Recognition of an archaeal thioesterase family protein by a nanobody

A protein surface that mixes exposed backbone with nonpolar side chains poses a double problem: a partner must replace the hydrogen bonds that water supplied while fitting closely around the carbon-rich groups. Here the surface belonged to a thioesterase family protein from Desulfurococcaceae, and it combined the N-terminal strand with a helix and the following loop.

Target sequence: MSIQVKVGEECVEEFVVEEKHTASHIGSGTVSVLSTPSMIAFMEKTSLNCVQKYLPPQYTTVGTMVNVRHLKPAPLGGKVVVKSKVVEFDGKRILFEVEALYNNETIGKGLHERYIVDKERFLGKVKAR

Starting nanobody: QVKLEESGGGSVQTGGSLRLTCAASGRTSSIKFVGWFRQAPGKEREFVSGISKKGLITGYADSVKGRFTISRDNAKNTVDLQMNSLKPEDTAIYYCAAMEEIGNWEDPSDYDYWGQGTQVTVSS

Co-folded model of the target and the binder:
């Protein structure tokens, strides 16, 4: 069986910036604003969920690349909207265009790549090393 | 609560094409995936192709990959199966099926609704 993913579909999720997401908490900065790693995590989660809800249960996607810029801050307690759009598909490889927004302004954007894998087979390969 | 109706079946020669349509009516907003199955005489139903809500994800059996294309029209609530390069082995009753919760696409028991089927006959 082959699985195909349609180019052009967009998914949207919202996140509230909590202390655990701040640069000061993570140690990646000294101020209580959304950290770059947490913005990336929001982008990955949105991309994962975009495809996962339609995949057969034995499949998932694993992230293989993130290439994004963090352009503007978002404060603790701020609501961040993440958009993830499929822009390329190649058999198992999915390329997403990702964007994070706060107050309708882009605060980060770029590309994220994931691969469709069979969960058990992927875990078996990891353990067999 | 959901009704599925297939159309577009018929007879063609080897190498020909047919386009099947599955029309859904009733409470269709609950449907997350629509699949096409086929059953040849004396055989079990087998998965042919399927498409998710919004059309984001599609799937094909290896035996039809590259020859069949599944698509959907959300405005009409239809799912189409374009069948090209048809072979005598494709002769079967084709069924449309729908599931409300995503399960195993290849397992007929995971589908909640079924159409009555349409005959496709491919002659030598």
């Amino acid at each position: 069986m082959s699985i195909q993913v349609k180019v052009g579909e967009e998914c949207v999720e919202e996140f509230v910036v909590e202390e655990k997401h701040t640069a000061s908490h993570i140690g990646s900065g000294t101020v209580s604003v959304l950290s770059t790693p947490s913005m990336i995590a929001f982008m990955e989660k949105t991309s994962l969920n975009c495809v996962q809800k339609y995949l057969p249960p034995q499949y998932t996607t694993v992230g293989t690349m993130v290439n994004v810029r963090h352009l503007k801050p978002a404060p603790l307690g701020g609501k961040v909207v993440v958009k993830s759009k499929v822009v390329e598909f190649d058999g198992k490889r999915i390329l997403f265009e990702v964007e994070a927004l706060y107050n309708n302004e882009t605060i980060g954007k770029g590309l994220h790549e994931r691969y469709i894998v069979d969960k058990e087979r992927f875990l078996g390969k990891v353990k067999a090393r | 609560q959901v009704k599925l109706e297939e159309s577009g079946g018929g007879s063609v020669q080897t190498g020909g094409s047919l386009r099947l349509t599955c029309a859904a009516s009733g409470r269709t907003s609950s449907i997350k995936f629509v699949g096409w199955f086929r059953q040849a005489p004396g055989k079990e139903r087998e998965f042919v192709s399927g498409i998710s809500k919004k059309g984001l994800i599609t799937g094909y059996a290896d035996s039809v990959k590259g020859r069949f294309t599944i698509s959907r029209d959300n405005a009409k609530n239809t799912v189409d199966l374009q069948m090209n390069s048809l072979k005598p082995e494709d002769t079967a009753i084709y069924y449309c099926a729908a599931m409300e919760e995503i399960g195993n696409w290849e397992d007929p028991s995971d589908y909640d609704y079924w159409g009555q089927g349409t005959q496709v006959t491919v002659s030598s």

All structures and outcomes were computed by structure prediction, and none was measured in an assay. Nanobody residues are numbered sequentially along the chain, without an antibody scheme. Every swap was made in the nanobody, on the best design so far.

1. The first candidate combined Thr58→Leu in CDR2 with Gly103→Val in CDR3. Thr58 had formed a backbone-to-backbone hydrogen bond with target Gln4, while Gly103 had grazed target Pro56 and Pro57. Relative to the starting design, the pair seemed to strongly disfavor the predicted complex. No reliable pose emerged. Either larger side chain might have crowded the interface.

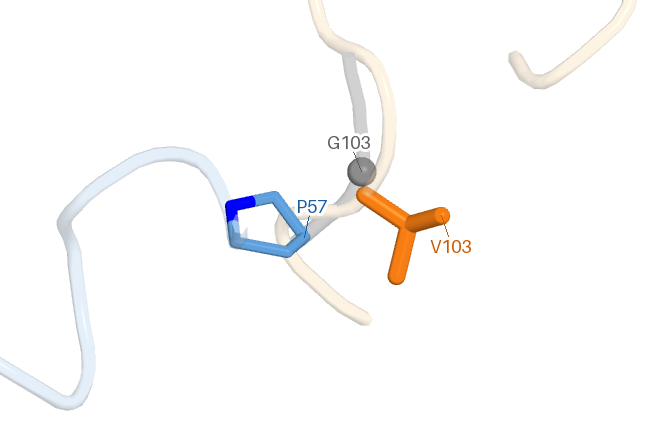
Gly103→Val overlaid on the earlier pose near target Pro57, with the old side chain gray, the new one orange and target residues blue. These views use one predicted model apiece and draw its polar contacts as dashes; the text counts only contacts that most of the models share.

2. Lys53→Arg altered a CDR2 residue that had rested against target Tyr54. By the model's reckoning, the variant was about as good a binder as the starting design, which was retained. The arginine made no consistent target contact, suggesting that the lysine's contribution had been small.

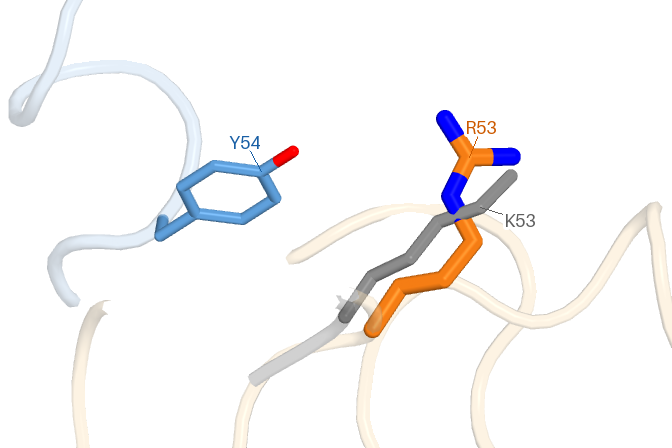
Lys53→Arg with target Tyr54.

3. Thr58→Ser removed a methyl group from the residue paired with the backbone of target Gln4. The prediction was enhanced binding, and this candidate became the best design so far. Serine kept the same hydrogen bond, so the contacts did not explain the gain.

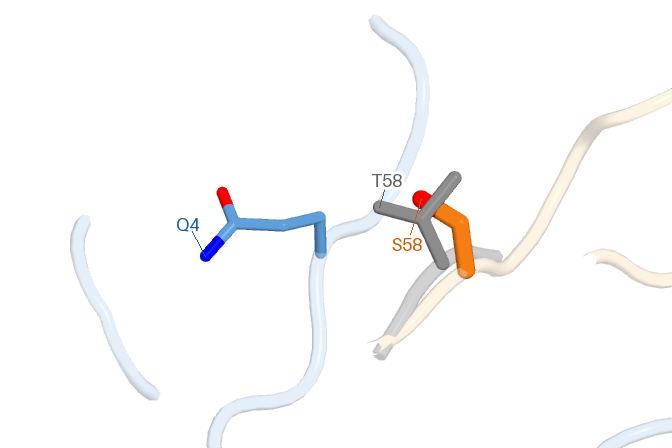
Thr58→Ser with target Gln4.

4. Ile57→Trp placed an indole in CDR2, where isoleucine had packed against target Val51 and Tyr54. This form was predicted to grip the target far less tightly. It had no dependable pose, plausibly because the rigid double ring could not fit against the helix.

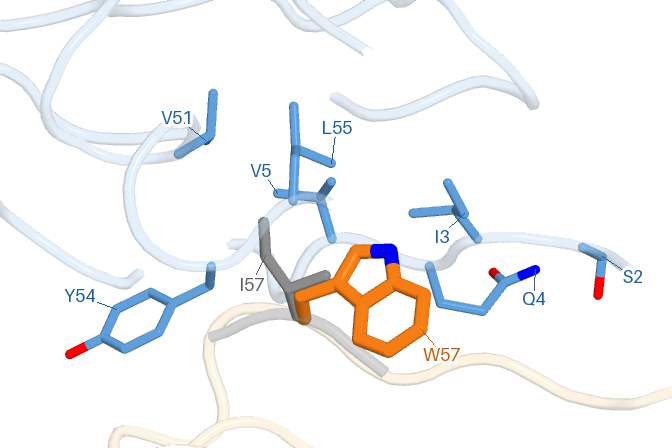
Ile57→Trp overlaid on the earlier pose among target Ile3, Val5, Val51, Tyr54 and Leu55.

5. Ile57→Val shortened the same side chain, the partner of target Val51 and Tyr54, by one carbon. Relative to the best design so far, it left predicted complex formation essentially unaffected and was not adopted. Valine still touched Tyr54 but no longer reached Val51, so a slightly smaller aliphatic group appeared tolerable.

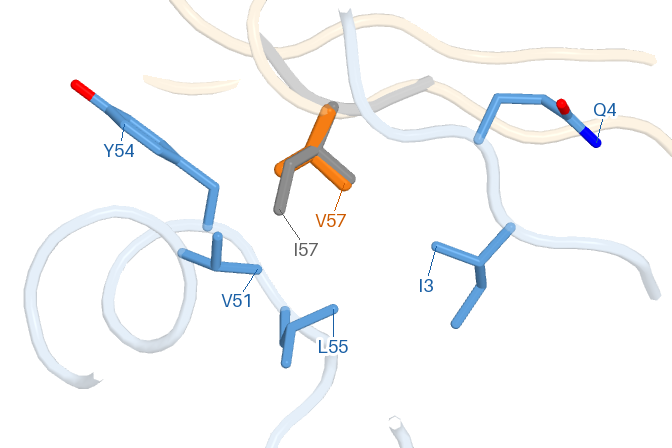
Ile57→Val with target Val51, Tyr54 and Leu55.

6. Lys32→Met in CDR1 was paired with Ser58→Tyr. The lysine had only brushed target Tyr54, and the serine had bonded to the backbone of target Gln4. The model rated this variant a much weaker binder and could not place it with confidence. As in the first candidate, a bulky residue at nanobody position 58 may have disturbed the strand pairing, although both cases included another swap.

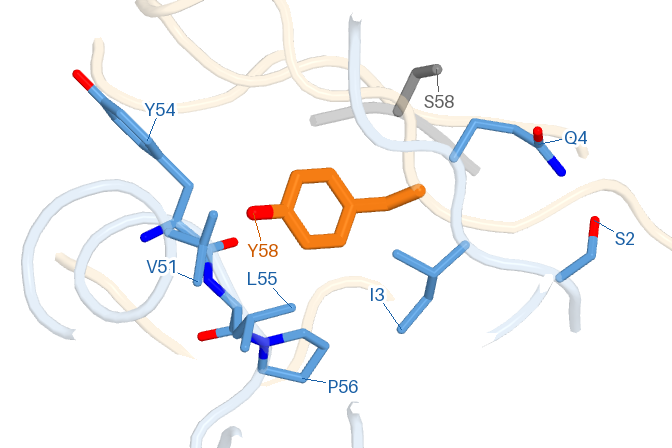
Ser58→Tyr overlaid on the earlier pose near target Ser2, Ile3 and Gln4.

7. Ile57→Leu came with Glu106→Asp in CDR3. The isoleucine had contacted target Val51 and Tyr54, and the glutamate had lain against target Met1. Predicted binding was greatly enhanced, and both swaps were carried forward into a new best design. Leu57 reached target Val5 and Leu55 as well as Val51 and Tyr54. Asp106 had no persistent target contact, while nanobody Lys32 now packed against target Tyr54. Leucine branches farther from the backbone than isoleucine and may have filled the nonpolar patch better, but neither swap was tested alone.

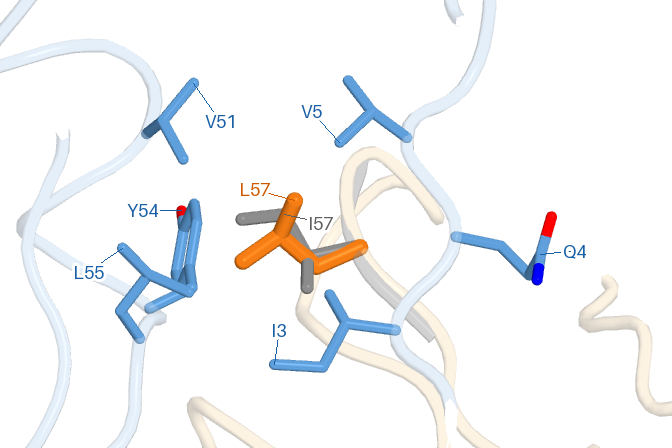
Ile57→Leu with target Val5, Val51, Tyr54 and Leu55.

8. Leu56→Thr in CDR2 accompanied Asn104→Lys in CDR3. Leu56 had made a backbone hydrogen bond with target Lys6 and packed against target Glu9, Cys50 and Tyr54; Asn104 had skimmed target Pro56, Pro57 and Gln58. The modelled grip was less tight than that of the best design so far. Threonine preserved the bond and the Glu9 contact but lost Cys50 and Tyr54, while Lys104 remained peripheral. Lost nonpolar packing was the likelier cause, though unproven.

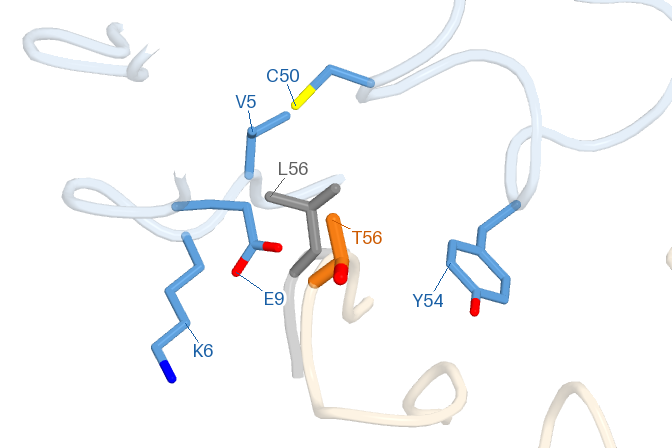
Leu56→Thr with target Lys6, Glu9, Cys50 and Tyr54.

9. Trp105→Met changed a CDR3 residue that had packed against target Met1, Ile3 and Pro56 and hydrogen-bonded to the backbone of target Tyr54. The swap seemed to strongly disfavor complex formation in the model, leaving no credible pose. Methionine is nonpolar, but it lacks the indole's broad face and NH donor, either of which could have mattered.

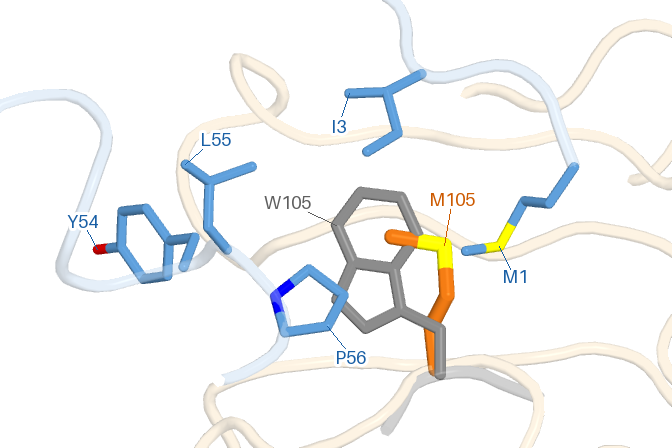
Trp105→Met overlaid on the earlier pose near target Met1, Ile3, Tyr54 and Pro56.

10. Leu56→Trp was combined with Ile102→Tyr in CDR3. Both original residues had touched target Tyr54, and the leucine had also engaged target Lys6, Glu9 and Cys50. By the model's reckoning, the variant was a far weaker binder. Its pose was uncertain; one or both aromatic side chains may have been too large for the space around the target tyrosine.

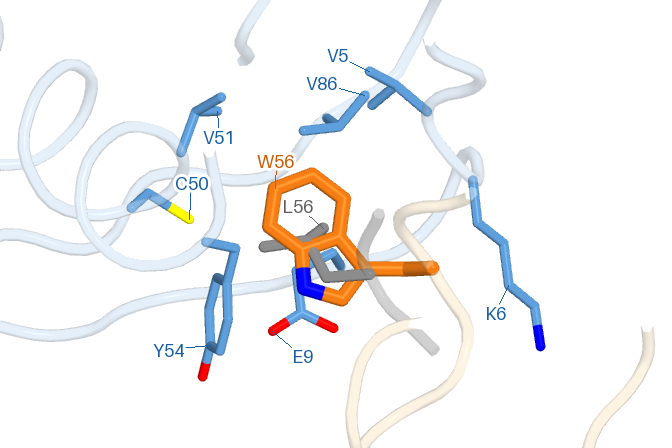
Leu56→Trp with target Lys6, Glu9, Cys50 and Tyr54.

11. Leu56→Tyr was joined by Gly59→Leu. The leucine had bridged the target's Lys6 and Glu9 to its Cys50 and Tyr54, and the glycine had lightly touched target Ser2 and Ile3. Predicted binding was sharply reduced, with no trustworthy pose. The ring might have been too bulky, or a side chain in place of glycine might have obstructed the approach to the target strand.

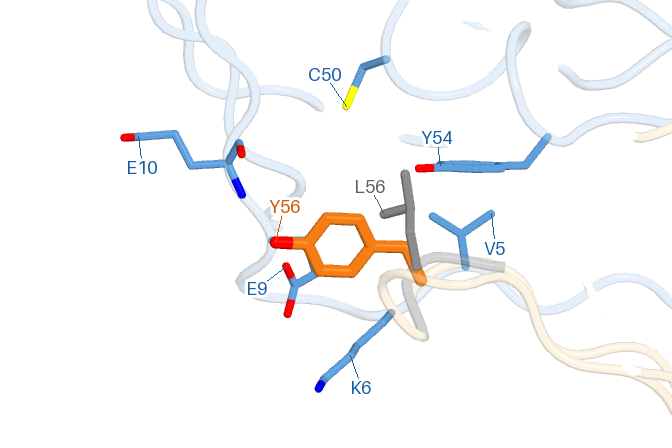
Leu56→Tyr overlaid on the earlier pose near target Lys6, Glu9, Cys50 and Tyr54.

12. Ser58→Thr restored the original residue opposite target Gln4, where serine had formed a backbone hydrogen bond. This form was expected to grip about as tightly as the best design so far, and serine stayed. The bond persisted. Serine's earlier advantage therefore seemed to depend on context, with either small hydroxyl residue now serving.

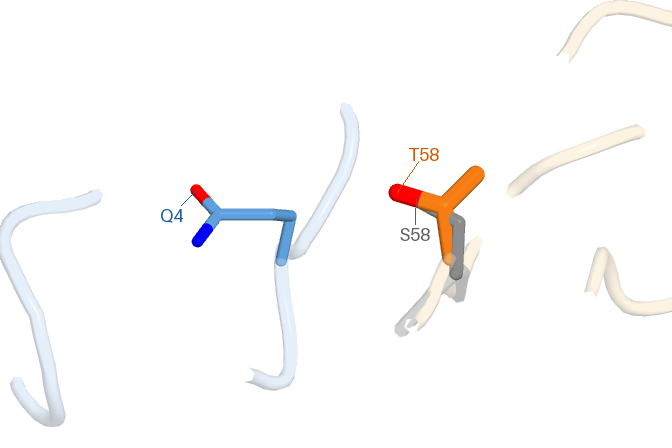
Ser58→Thr with target Gln4.

13. Leu56→Gln put an amide where leucine had packed against target Glu9, Cys50 and Tyr54. Relative to the best design so far, it disfavored the computed complex. Glutamine retained the backbone bond to target Lys6 and the contacts with Glu9 and Tyr54, even adding a hydrogen bond to that tyrosine. However, it lost Cys50, and nanobody Lys32 and Lys53 no longer packed on target Tyr54. The new bond apparently did not repay the lost packing and the cost of desolvating an amide.

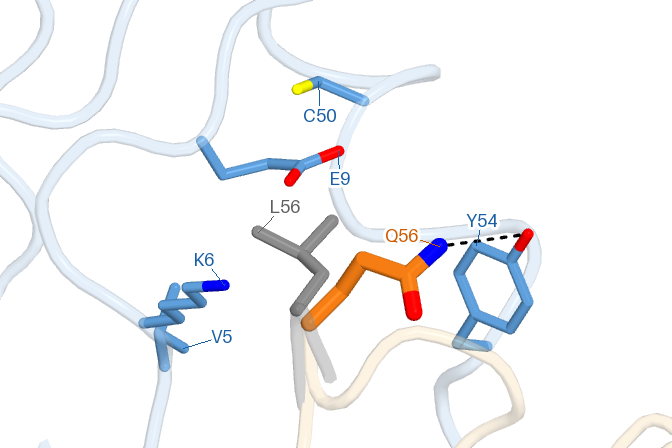
Leu56→Gln with target Lys6, Glu9, Cys50 and Tyr54.

14. Lys32→Arg was paired with Asn104→Lys. Lys32 had leaned on target Tyr54, and Asn104 had lain at the edge of target Pro56, Pro57 and Gln58. The model judged the variant about as good a binder, and neither swap was kept. Both new residues reproduced the old contacts. The apparent tolerance for Lys104 pointed further toward Leu56→Thr as the liability in candidate 8.

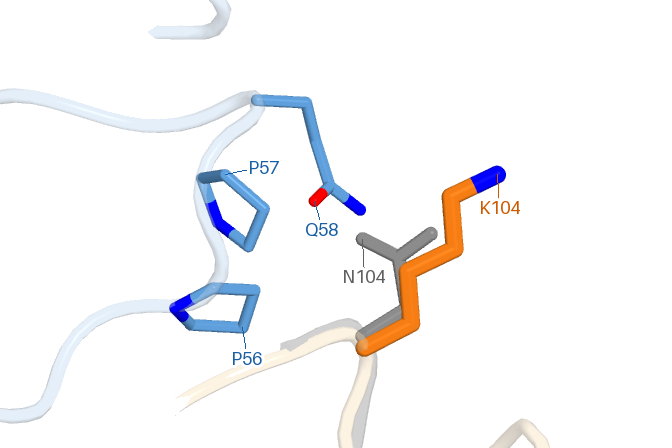
Asn104→Lys with target Pro56, Pro57 and Gln58.

15. Ile102→Glu introduced a carboxylate where isoleucine had packed against target Tyr54. The prediction was greatly reduced binding. Glutamate left the tyrosine and only grazed target Gln52 and Lys53, and nanobody Lys32 also lost its packing on target Tyr54. A charge that prefers water probably could not replace the aliphatic cover over the ring.

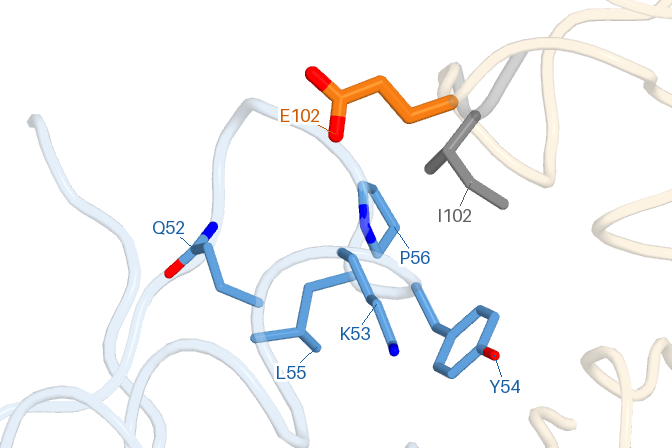
Ile102→Glu with target Gln52, Lys53 and Tyr54.

16. Leu57→Phe set a ring where leucine had contacted target Val5, Val51, Tyr54 and Leu55. This form was predicted to grip far less tightly. Phenylalanine kept those partners and added target Ile3, and nanobody Leu56 gained target Val5. Yet Leu56 lost target Cys50, while nanobody Lys32 and Lys53 lost their packing on target Tyr54. The ring seemed to gain its contacts by displacing its neighbors, consistent with the earlier result for tryptophan.

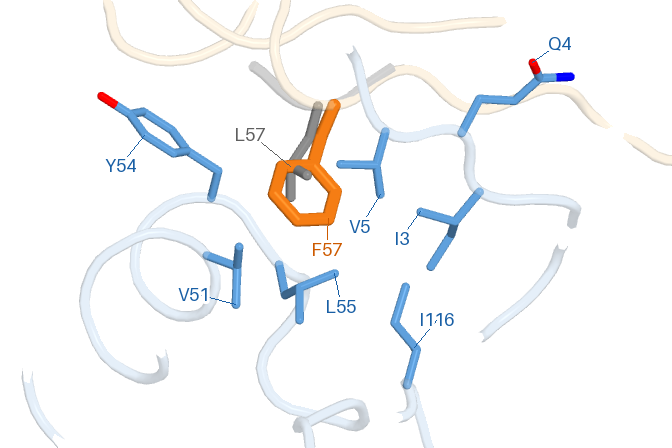
Leu57→Phe with target Ile3, Val5, Val51, Tyr54 and Leu55.

The best design overall was candidate 7, carrying Ile57→Leu, Thr58→Ser and Glu106→Asp. It was predicted to bind far better than the starting nanobody, although its modelled interface was only moderately confident.

Final nanobody: QVKLEESGGGSVQTGGSLRLTCAASGRTSSIKFVGWFRQAPGKEREFVSGISKKGLLSGYADSVKGRFTISRDNAKNTVDLQMNSLKPEDTAIYYCAAMEEIGNWDDPSDYDYWGQGTQVTVSS

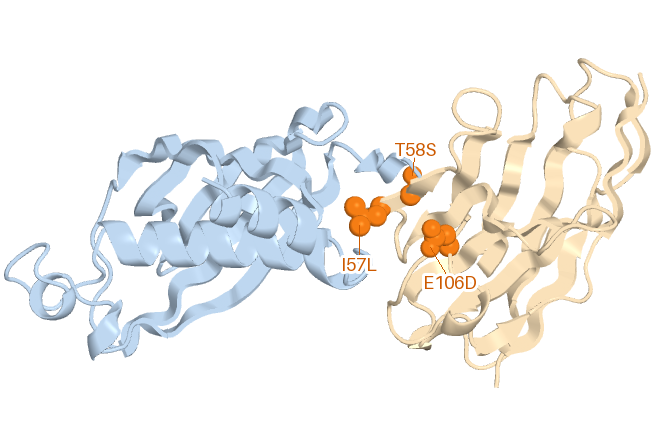
The whole final complex, with the target pale blue, the nanobody pale orange and the side chains that differ from the start as orange spheres.

The predictions favored a binder that paired with the target's N-terminal backbone and enclosed its Tyr54. Nanobody positions 56, 58 and 60 made the backbone hydrogen bonds, to target Lys6, Gln4 and Ser2 respectively. Framework residues Phe47, Asp62 and Lys65 also met the target's N terminus, but neither they nor Tyr60 were varied.

On the nanobody, the preferred side chains were leucine at 56, a medium aliphatic residue at 57 (leucine in the best design), serine or threonine at 58, isoleucine at 102 and tryptophan at 105. Positions 32, 53 and 104 appeared more permissive toward polar or basic replacements. The predictions argued against aromatic rings at 57, polar residues at 56, a carboxylate at 102 and loss of the indole at 105. Added bulk at 56, 58, 59, 102 or 103 was also suspect, though tested only in paired swaps. Above all, they favored a close nonpolar fit around the target helix over extra contacts that disturbed it.